# Designing an antibody Fv against YgiN

The target is the quinol monooxygenase YgiN from Hyphomicrobiales, or possibly one domain of it.

Target sequence: MIYVIATLTIRPGSLEALREPAAACIEATRKEDGCISYELFSSVIDPEKLVFVEKWETRGALTAHSKTEHLLAWREASKPHVIERHIEIVHPDEVENY

Starting Fv: VH: QVQLQESGPGLVKPSETLSLTCTVSGFSISYYDWHWVRQAPGKGLEWLGVIDVDEPPEYNTPFTSRLTISVDTSKNQFSLKLSSVTAADTAVYYCARGDFDALEHWGQGTLVTVSS VL: EIVLTQSPDFQSVTPKEKVTITCRASQSVRMVLHWYQQKPDQSPKLLIKHADILESGIPSRFSGSGSGTDFTLTINSLEAEDAATYYCQQSLGSPLTFGQGTKLEIK

This is the structural model for those sequences.
């Protein structure tokens, strides 16, 4: 199991333009084999900071995701709105549930 | 400092098995995807296959009957065996670390000559 | 198998000029296309991944564009050290395939 934390810094005022493309990408991604969870969050105090939080069963599932049409569509729709993108692939040693 | 280093015999006789090992330092082989690519003298690049620790290896179609790629996590190594070689298998062999099949780190390559 | 065809095969270029190299796929690879530089007697080096993402440590004079079947690698203000062979590679389909290469020489 792996986690992905993808942090986006977007241009001021861009959030509304991104809602529909993001929702479409999320809906399609959740149907992929090996997608455990996939969600986009906005910072409550910084409307220009968005974070994808993802969980995938295997690296192979994430590799397949990286090649999908819906991710390409998201990249194209978000491209004029994103200033910076930082992506972390996290391999947890252990996950303790509280 | 990622380092990949190919090792193995530089000369292999026809009909025998070509055997190479890629030793990885600076990263755990349990992460990323690991590839073998070759380049015949004066020719372009040819992908041979990939291994991800979590999944079975995948091979280029002409090689599926002759090629074995394996990983040894305890030695931080992955390897290639190509059986029944001919002169057409003479090439520089590269190992590479992929980031979702984009090959971002390469070994320096090792020339393997198939000759009597 | 997805065939990648590069143009031109060879190009002689002057430093500081803008250079473009094209890669055409026999079928759509979406944006799952990568660019490599190979200098004589050296290993290939990744420049651009997923059509337009510049690899860390690569000079900003390199850029990539395209989607589907038509892709371009651009070198703005060529430097002498950019003399090399350039390859495109797709990873949408199995097997992974490379273009035949484009050799750049400095005048």
């Amino acid at each position: 199991m792996i986690y992905v934390i993808a942090t986006l810094t977007i241009r001021p005022g861009s959030l509304e333009a991104l809602r529909e493309p993001a929702a479409a990408c999320i809906e399609a991604t959740r149907k992929e084999d090996g997608c455990i969870s996939y969600e986009l969050f906005s910072s409550v105090i910084d409307p220009e900071k968005l974070v994808f939080v993802e969980k995938w069963e295997t690296r192979g599932a994430l590799t397949a995701h990286s090649k999908t049409e819906h991710l390409l569509a998201w990249r194209e729709a978000s491209k004029p709105h994103v200033i910076e993108r930082h992506i972390e692939i996290v391999h947890p040693d252990e996950v303790e549930n509280y | 400092q990622v380092q990949l280093q190919e090792s193995g015999p530089g000369l292999v006789k026809p009909s025998e098995t070509l055997s190479l090992t890629c030793t990885v330092s600076g990263f755990s082989i349990s992460y990323y995807d690991w590839h073998w690519v070759r380049q015949a003298p004066g020719k372009g690049l040819e992908w041979l296959g990939v291994i991800d620790v979590d999944e079975p290896p995948e091979y280029n179609t002409p090689f599926t009957s002759r090629l074995t790629i394996s990983v040894d996590t305890s030695k931080n190594q992955f390897s290639l065996k190509l059986s029944s070689v001919t002169a057409a298998d003479t090439a520089v062999y590269y190992c590479a670390r992929g980031d979702f099949d984009a090959l971002e780190h390469w070994g320096q390559g090792t020339l393997v000559t198939v000759s009597s | 198998e997805i065939v990648l065809t590069q143009s031109p095969d060879f190009q002689s270029v002057t430093p500081k000029e803008k250079v473009t190299i094209t890669c055409r796929a026999s079928q759509s690879v979406r944006m799952v296309l990568h660019w490599y530089q190979q200098k004589p007697d050296q290993s290939p080096k990744l420049l651009i991944k997923h059509a337009d993402i510049l690899e860390s440590g690569i000079p900003s004079r390199f850029s990539g564009s395209g989607s589907g079947t038509d892709f371009t690698l651009t070198i703005n203000s060529l430097e002498a050290e950019d003399a090399a062979t350039y390859y495109c590679q797709q990873s949408l389909g199995s097997p992974l395939t490379f273009g035949q290469g484009t050799k750049l020489e400095i005048k």

The site is mostly helical. Target Arg59, Lys67, Arg75 and Lys79 supply positive charge, Glu69 and Glu76 negative charge, and Leu62, Leu72 and Ile89 nonpolar surface, while His91 sits in a loop. Numbering runs sequentially along each chain, and binder residues are labelled heavy or light.

Every structure and binding outcome here comes from computation, with nothing measured. Each candidate is built from the best design so far, called the reference, and its swaps carry forward only if it becomes the new reference.

## Light p.Arg30Leu

Light p.Arg30Leu is predicted to bind more strongly than the starting reference. In CDR-L1, arginine forms a salt bridge with target Glu69 and a hydrogen bond to the Lys67 backbone. Leucine gives these up but still rests against Glu69 and Leu72, and light Asp52 no longer sits near the like charge of target Glu76. Nonpolar packing may suit this spot better than charge pairing. This candidate becomes the reference.

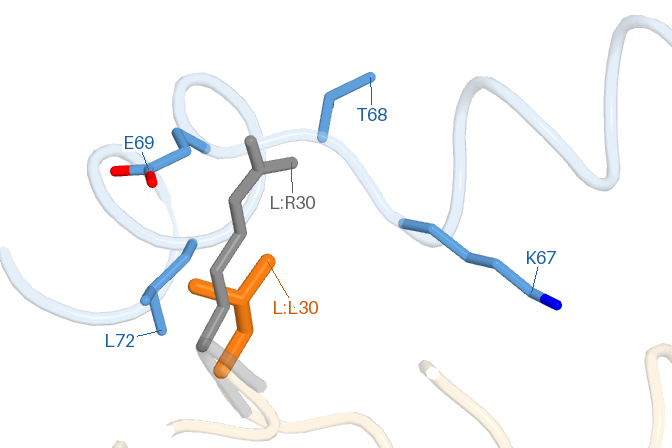
Light p.Arg30Leu, with the old side chain gray, the new one orange, and target Lys67, Thr68, Glu69 and Leu72 blue. Dashes in these pictures mark polar contacts in a single prediction; the text counts only contacts that most of the models share.

## Heavy p.Phe100Tyr and light p.Ile53Val

Built with heavy p.Phe100Tyr and light p.Ile53Val, this candidate is modelled as a far weaker binder. In the reference, heavy Phe100 of CDR-H3 nestles among target Arg59, Leu62, Thr63 and Ile89, while light Ile53 of CDR-L2 grazes target Arg75 and Arg85. The candidate cannot be placed reliably. Burying tyrosine's hydroxyl could be costly, but neither swap is tested alone.

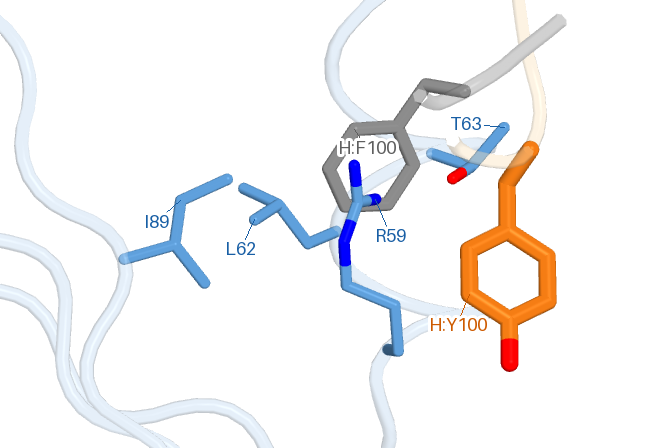
Heavy p.Phe100Tyr with target Arg59, Leu62, Thr63 and Ile89.

## Light p.Met31Lys

Computationally, light p.Met31Lys binds very unfavorably compared with the reference. The CDR-L1 methionine lies against target Leu72 and Arg75, whereas lysine yields no dependable complex. A positive charge probably fits poorly beside a leucine and an arginine.

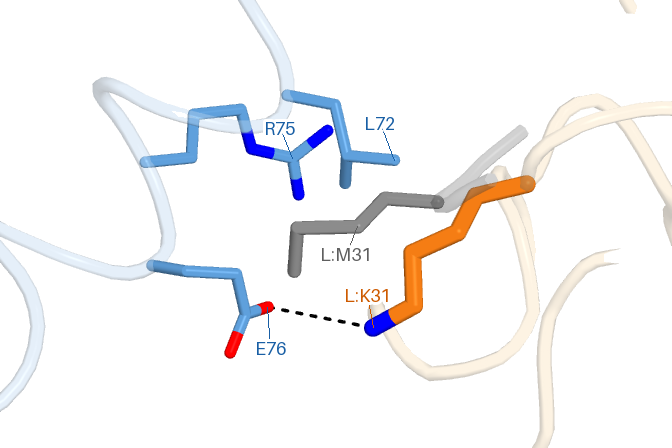
Light p.Met31Lys with target Leu72, Arg75 and Glu76.

## Heavy p.Asp33Glu

With heavy p.Asp33Glu, predicted recognition of the target is about unchanged. Either acid at this CDR-H1 position pairs with target Arg59, so the extra methylene appears tolerated. The reference keeps aspartate.

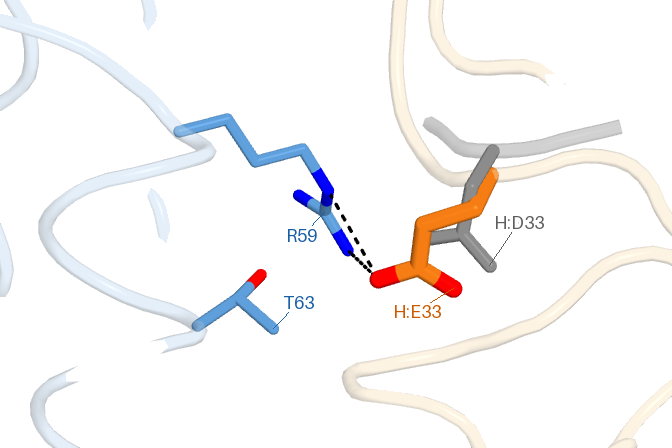
Heavy p.Asp33Glu with target Arg59 and Thr63.

## Light p.Asp52Leu

The light p.Asp52Leu candidate is expected to bind far less tightly than the reference. The CDR-L2 aspartate forms salt bridges with target Arg75 and Lys79. Leucine cannot balance those charges, which may explain why no convincing bound arrangement emerges.

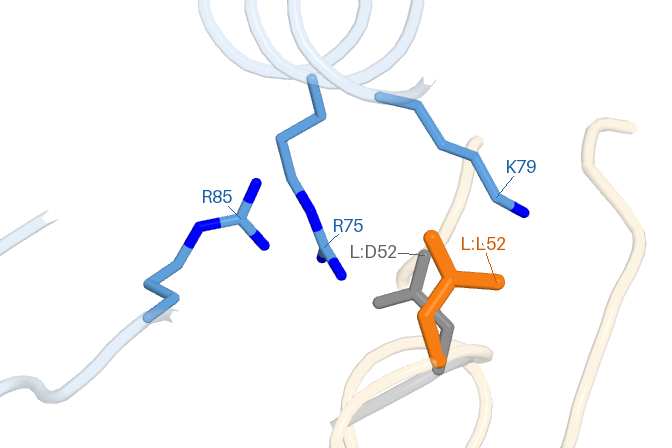
Light p.Asp52Leu, overlaid on the reference pose, with target Arg75, Lys79 and Arg85.

## Heavy p.Tyr31His

Under heavy p.Tyr31His, predicted affinity goes up. The old and new CDR-H1 rings both lean on target His91, so the contacts do not explain the gain. The reference adopts histidine.

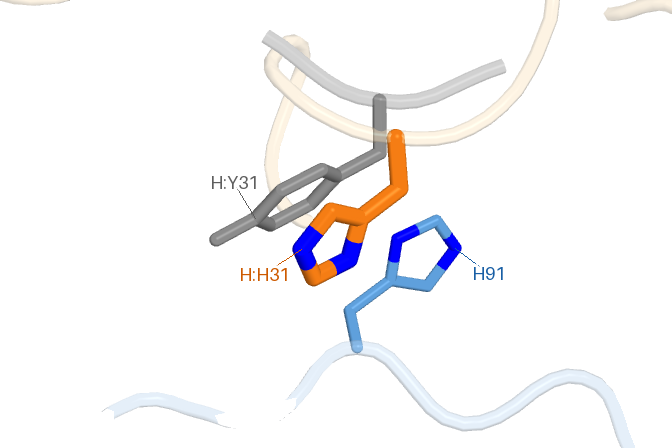
Heavy p.Tyr31His beside target His91.

## Heavy p.Asp52Tyr

Against the reference, heavy p.Asp52Tyr gives weaker predicted binding. In CDR-H2, aspartate forms a salt bridge with target Arg59, whereas tyrosine only lies against Arg59 and Gly60. Heavy Glu55 gains contacts with target Thr58 and the Arg59 backbone, but light Asp52 loses its bridge to target Arg75. The lost charge pairing may outweigh the added contact.

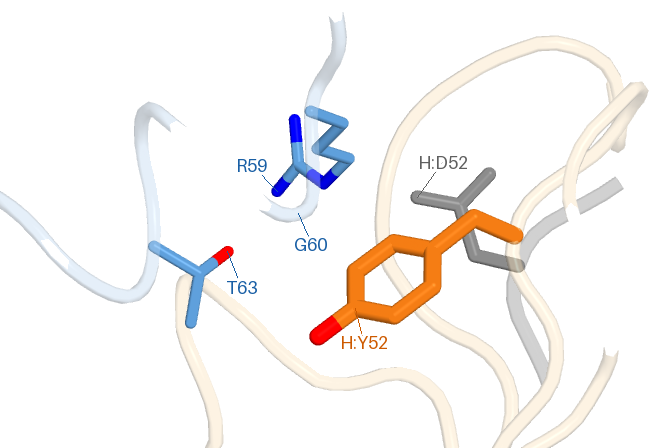
Heavy p.Asp52Tyr with target Arg59, Gly60 and Thr63.

## Heavy p.Asp52Asn and p.Asp99Leu

The candidate combining heavy p.Asp52Asn and p.Asp99Leu is modelled as the stronger binder. Both swaps remove salt bridges to target Arg59: heavy Asn52 only skims that residue, and heavy Leu99 in CDR-H3 meets target Ile89 instead. Heavy Phe100 exchanges target Arg59 and Thr63 for Ser66.

With heavy Asp33 still pairing with the arginine, further acids may be worth less than nonpolar contact. Neither swap can take sole credit, and both enter the reference.

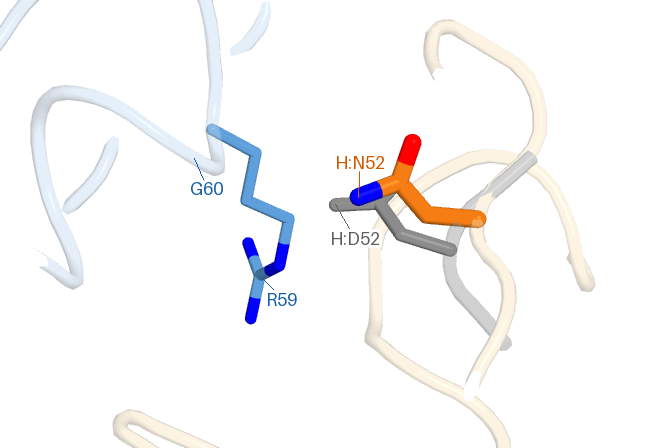
Heavy p.Asp52Asn with target Arg59 and Gly60.

## Heavy p.His31Arg and p.Leu99Asp

In the computation, heavy p.His31Arg with p.Leu99Asp binds much less favorably than the reference. Arginine keeps histidine's contact with target His91, while aspartate trades target Ile89 for a salt bridge to Arg59. Despite added packing elsewhere, heavy Asp33 loses its own bridge to that arginine, and heavy Glu55 its hydrogen bond to target Gly60. The acids may compete for a partner, though the swaps' effects are not separated.

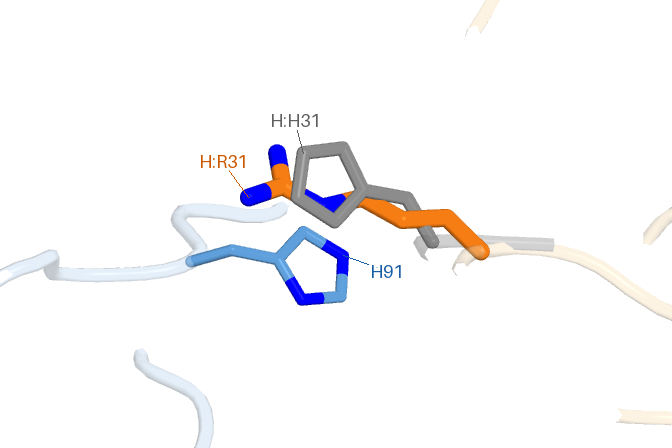
Heavy p.His31Arg beside target His91.

## Heavy p.Asp33Ile and p.Asn52Phe

With heavy p.Asp33Ile and p.Asn52Phe, predicted recognition is far poorer. Isoleucine touches target Arg59 and Thr63 but cannot keep the salt bridge, and phenylalanine settles on Gly60 where asparagine had skimmed Arg59. Among other shifts, light Leu92 leaves target Lys67 and light Asp52 approaches target Glu76. Depriving the arginine of its acidic partner is a plausible cause, but not an isolated one.

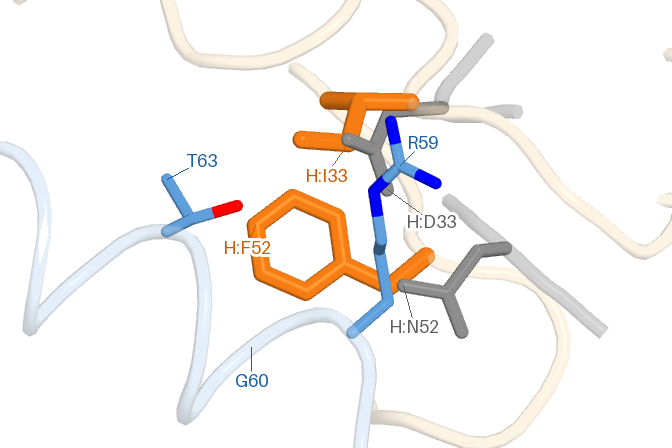
Heavy p.Asp33Ile and p.Asn52Phe with target Arg59, Gly60 and Thr63.

## Heavy p.Glu55Tyr

Heavy p.Glu55Tyr is expected to bind less tightly than the reference. The CDR-H2 glutamate hydrogen-bonds to the backbone of target Gly60, which tyrosine merely touches. Heavy Tyr32 gains contact with target Arg59, but heavy Asp33 loses its bridge there. The glutamate may help hold this polar network in place.

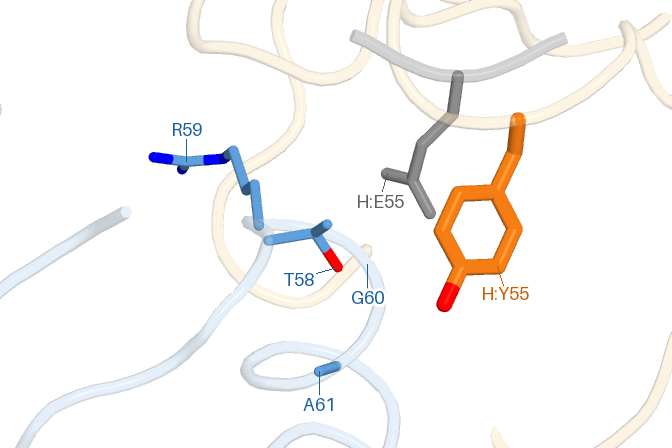
Heavy p.Glu55Tyr with target Thr58, Arg59, Gly60 and Ala61.

## Heavy p.Gly98Leu

Under heavy p.Gly98Leu, predicted affinity drops sharply. This CDR-H3 glycine hardly reaches target Arg59, and the leucine version has no trustworthy placement. Direct contacts explain little, but the loop may need glycine's small size or backbone freedom.

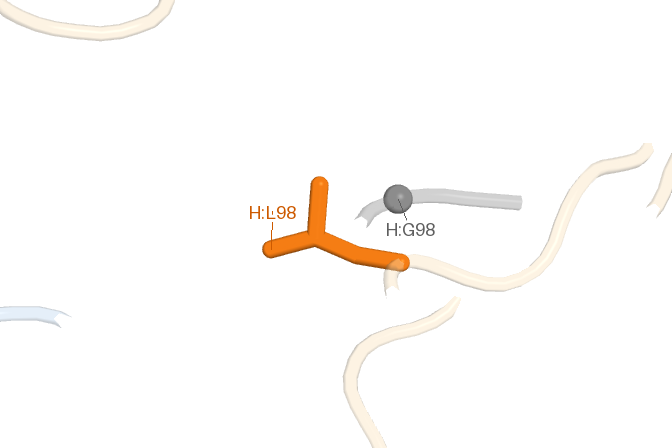
Heavy p.Gly98Leu, with no target residue near enough to draw.

## Heavy p.Asp101Lys and light p.Asp52Asn

Relative to the reference, heavy p.Asp101Lys with light p.Asp52Asn gives far weaker predicted binding. The heavy swap reverses the CDR-H3 charge paired with target Lys67, and the light swap neutralizes the partner of target Arg75 and Lys79. No reliable complex results, and either loss of charge matching could be responsible.

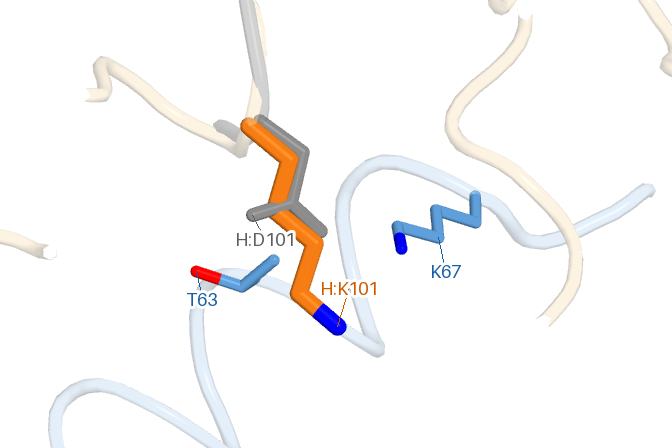
Heavy p.Asp101Lys, overlaid on the reference pose, with target Thr63 and Lys67.

## Heavy p.Tyr32Phe

Built from the reference, heavy p.Tyr32Phe is modelled as neither clearly stronger nor weaker. The CDR-H1 ring goes from brushing target Arg59 to resting on it. The hydroxyl seems dispensable, but tyrosine stays.

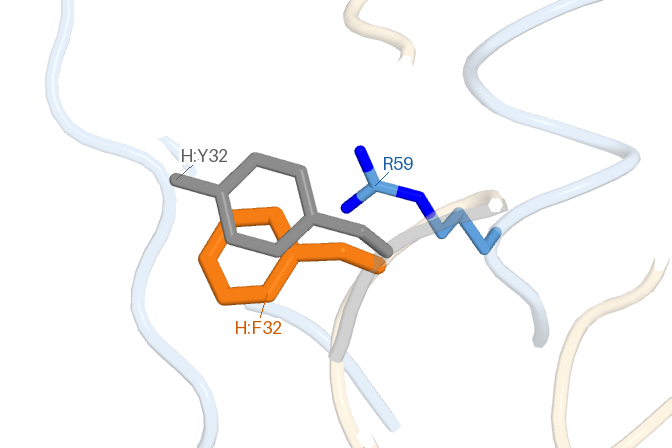
Heavy p.Tyr32Phe beside target Arg59.

## Heavy p.His31Arg and light p.Met31Phe

Computationally, heavy p.His31Arg with light p.Met31Phe binds comparably to the reference. Arginine still meets target His91, and phenylalanine adds target Leu71 to methionine's contacts with Leu72 and Arg75. Unless their effects cancel, both swaps are tolerated, which points toward heavy p.Leu99Asp as the likelier problem in the earlier pairing. Neither is kept.

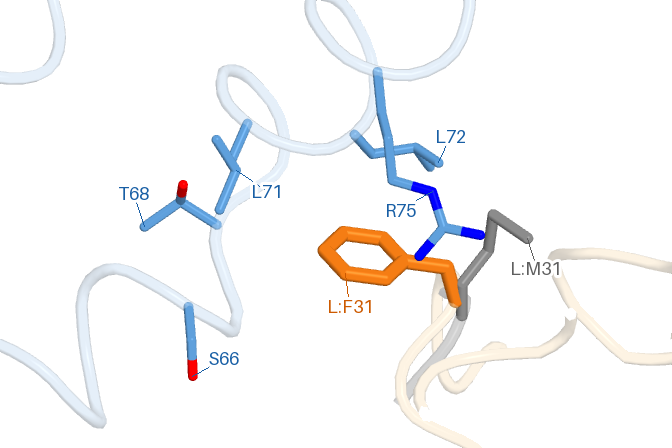
Light p.Met31Phe with target Ser66, Thr68, Leu71, Leu72 and Arg75.

## Heavy p.Asp33Glu and light p.Ser91Ala

With heavy p.Asp33Glu and light p.Ser91Ala, predicted recognition is better. The longer acid keeps the bridge to target Arg59, lies along it and hydrogen-bonds to Thr63. In CDR-L3, alanine preserves serine's bond to target Lys67, which uses the binder's backbone. Heavy Asn52 and Glu55 gain contacts around target Arg59, while light Met31 leaves target Leu72.

Glutamate alone made little difference in an earlier reference, so the gain may depend on alanine or on the intervening swaps. Both changes join the reference.

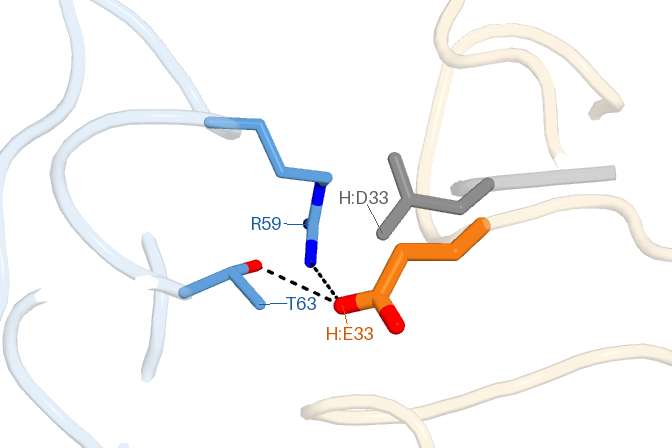
Heavy p.Asp33Glu beside target Arg59 and Thr63.

## Light p.His50Thr

Light p.His50Thr is expected to bind about as well as the reference. This CDR-L2 position loses its backbone hydrogen bond to target Arg75, and threonine only grazes Leu72 and Arg75. Heavy Phe100 regains target Thr63, so the lost bond may be minor or offset. Histidine stays.

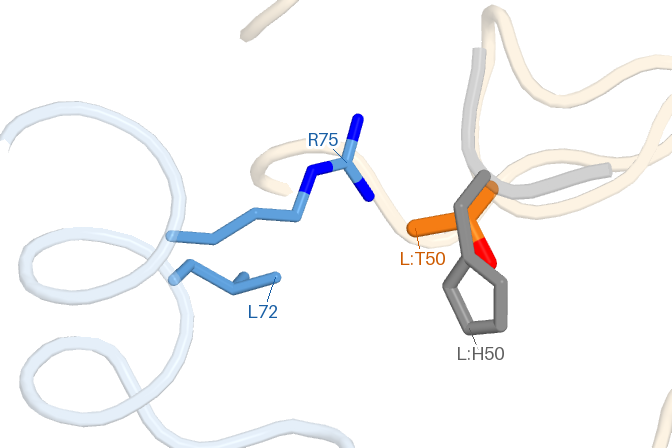
Light p.His50Thr with target Leu72 and Arg75.

## Heavy p.Phe100Ser

Under heavy p.Phe100Ser, predicted affinity goes down. Phenylalanine fits against target Leu62, Ser66 and Ile89, whereas serine scarcely reaches Thr63, Ser66 and Lys67. The small polar side chain probably leaves the nonpolar patch uncovered.

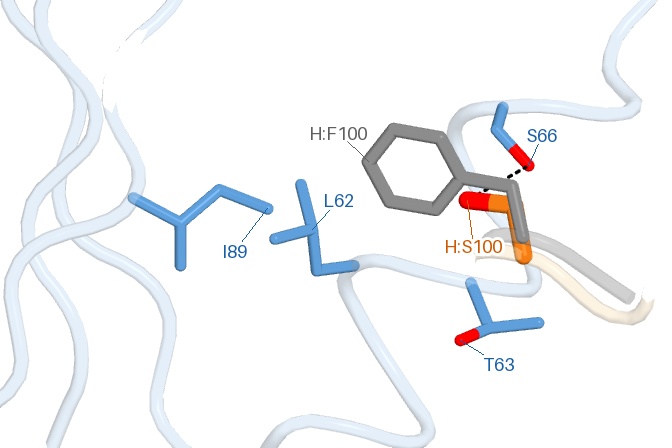
Heavy p.Phe100Ser with target Leu62, Thr63, Ser66 and Ile89.

## The resulting design

The best design overall carries heavy p.Tyr31His, p.Asp33Glu, p.Asp52Asn and p.Asp99Leu, with light p.Arg30Leu and p.Ser91Ala. Its interface is confidently modelled, and it is predicted to bind far better than the start.

Final Fv: VH: QVQLQESGPGLVKPSETLSLTCTVSGFSISHYEWHWVRQAPGKGLEWLGVINVDEPPEYNTPFTSRLTISVDTSKNQFSLKLSSVTAADTAVYYCARGLFDALEHWGQGTLVTVSS VL: EIVLTQSPDFQSVTPKEKVTITCRASQSVLMVLHWYQQKPDQSPKLLIKHADILESGIPSRFSGSGSGTDFTLTINSLEAEDAATYYCQQALGSPLTFGQGTKLEIK

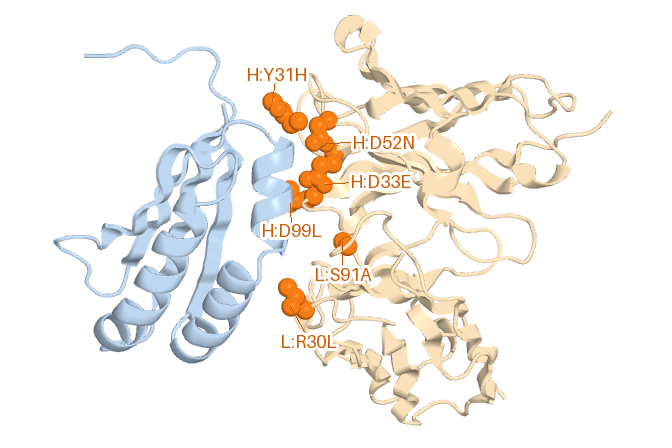
The whole final complex, with the target pale blue, the binder pale orange and side chains that differ from the start as orange spheres.

## What this target wants from a binder

The predictions favor well-placed acids: heavy Glu33 facing target Arg59, heavy Asp101 facing target Lys67, light Asp52 facing target Arg75 and Lys79, and heavy Glu55 along the target backbone at Arg59 and Gly60. More acid is not always better, since asparagine and leucine together outperform aspartates at heavy 52 and 99.

They also favor nonpolar side chains on nonpolar patches, with heavy Phe100 against target Leu62 and Ile89, light Leu30 against target Leu72, and methionine or perhaps phenylalanine at light 31. Histidine is preferred to tyrosine at heavy 31, and alanine suffices at light 91.

They disfavor lysine at light 31, bulk at heavy 98, serine at heavy 100, tyrosine in place of the CDR-H2 acids, and designs that leave the target's basic residues without acidic partners.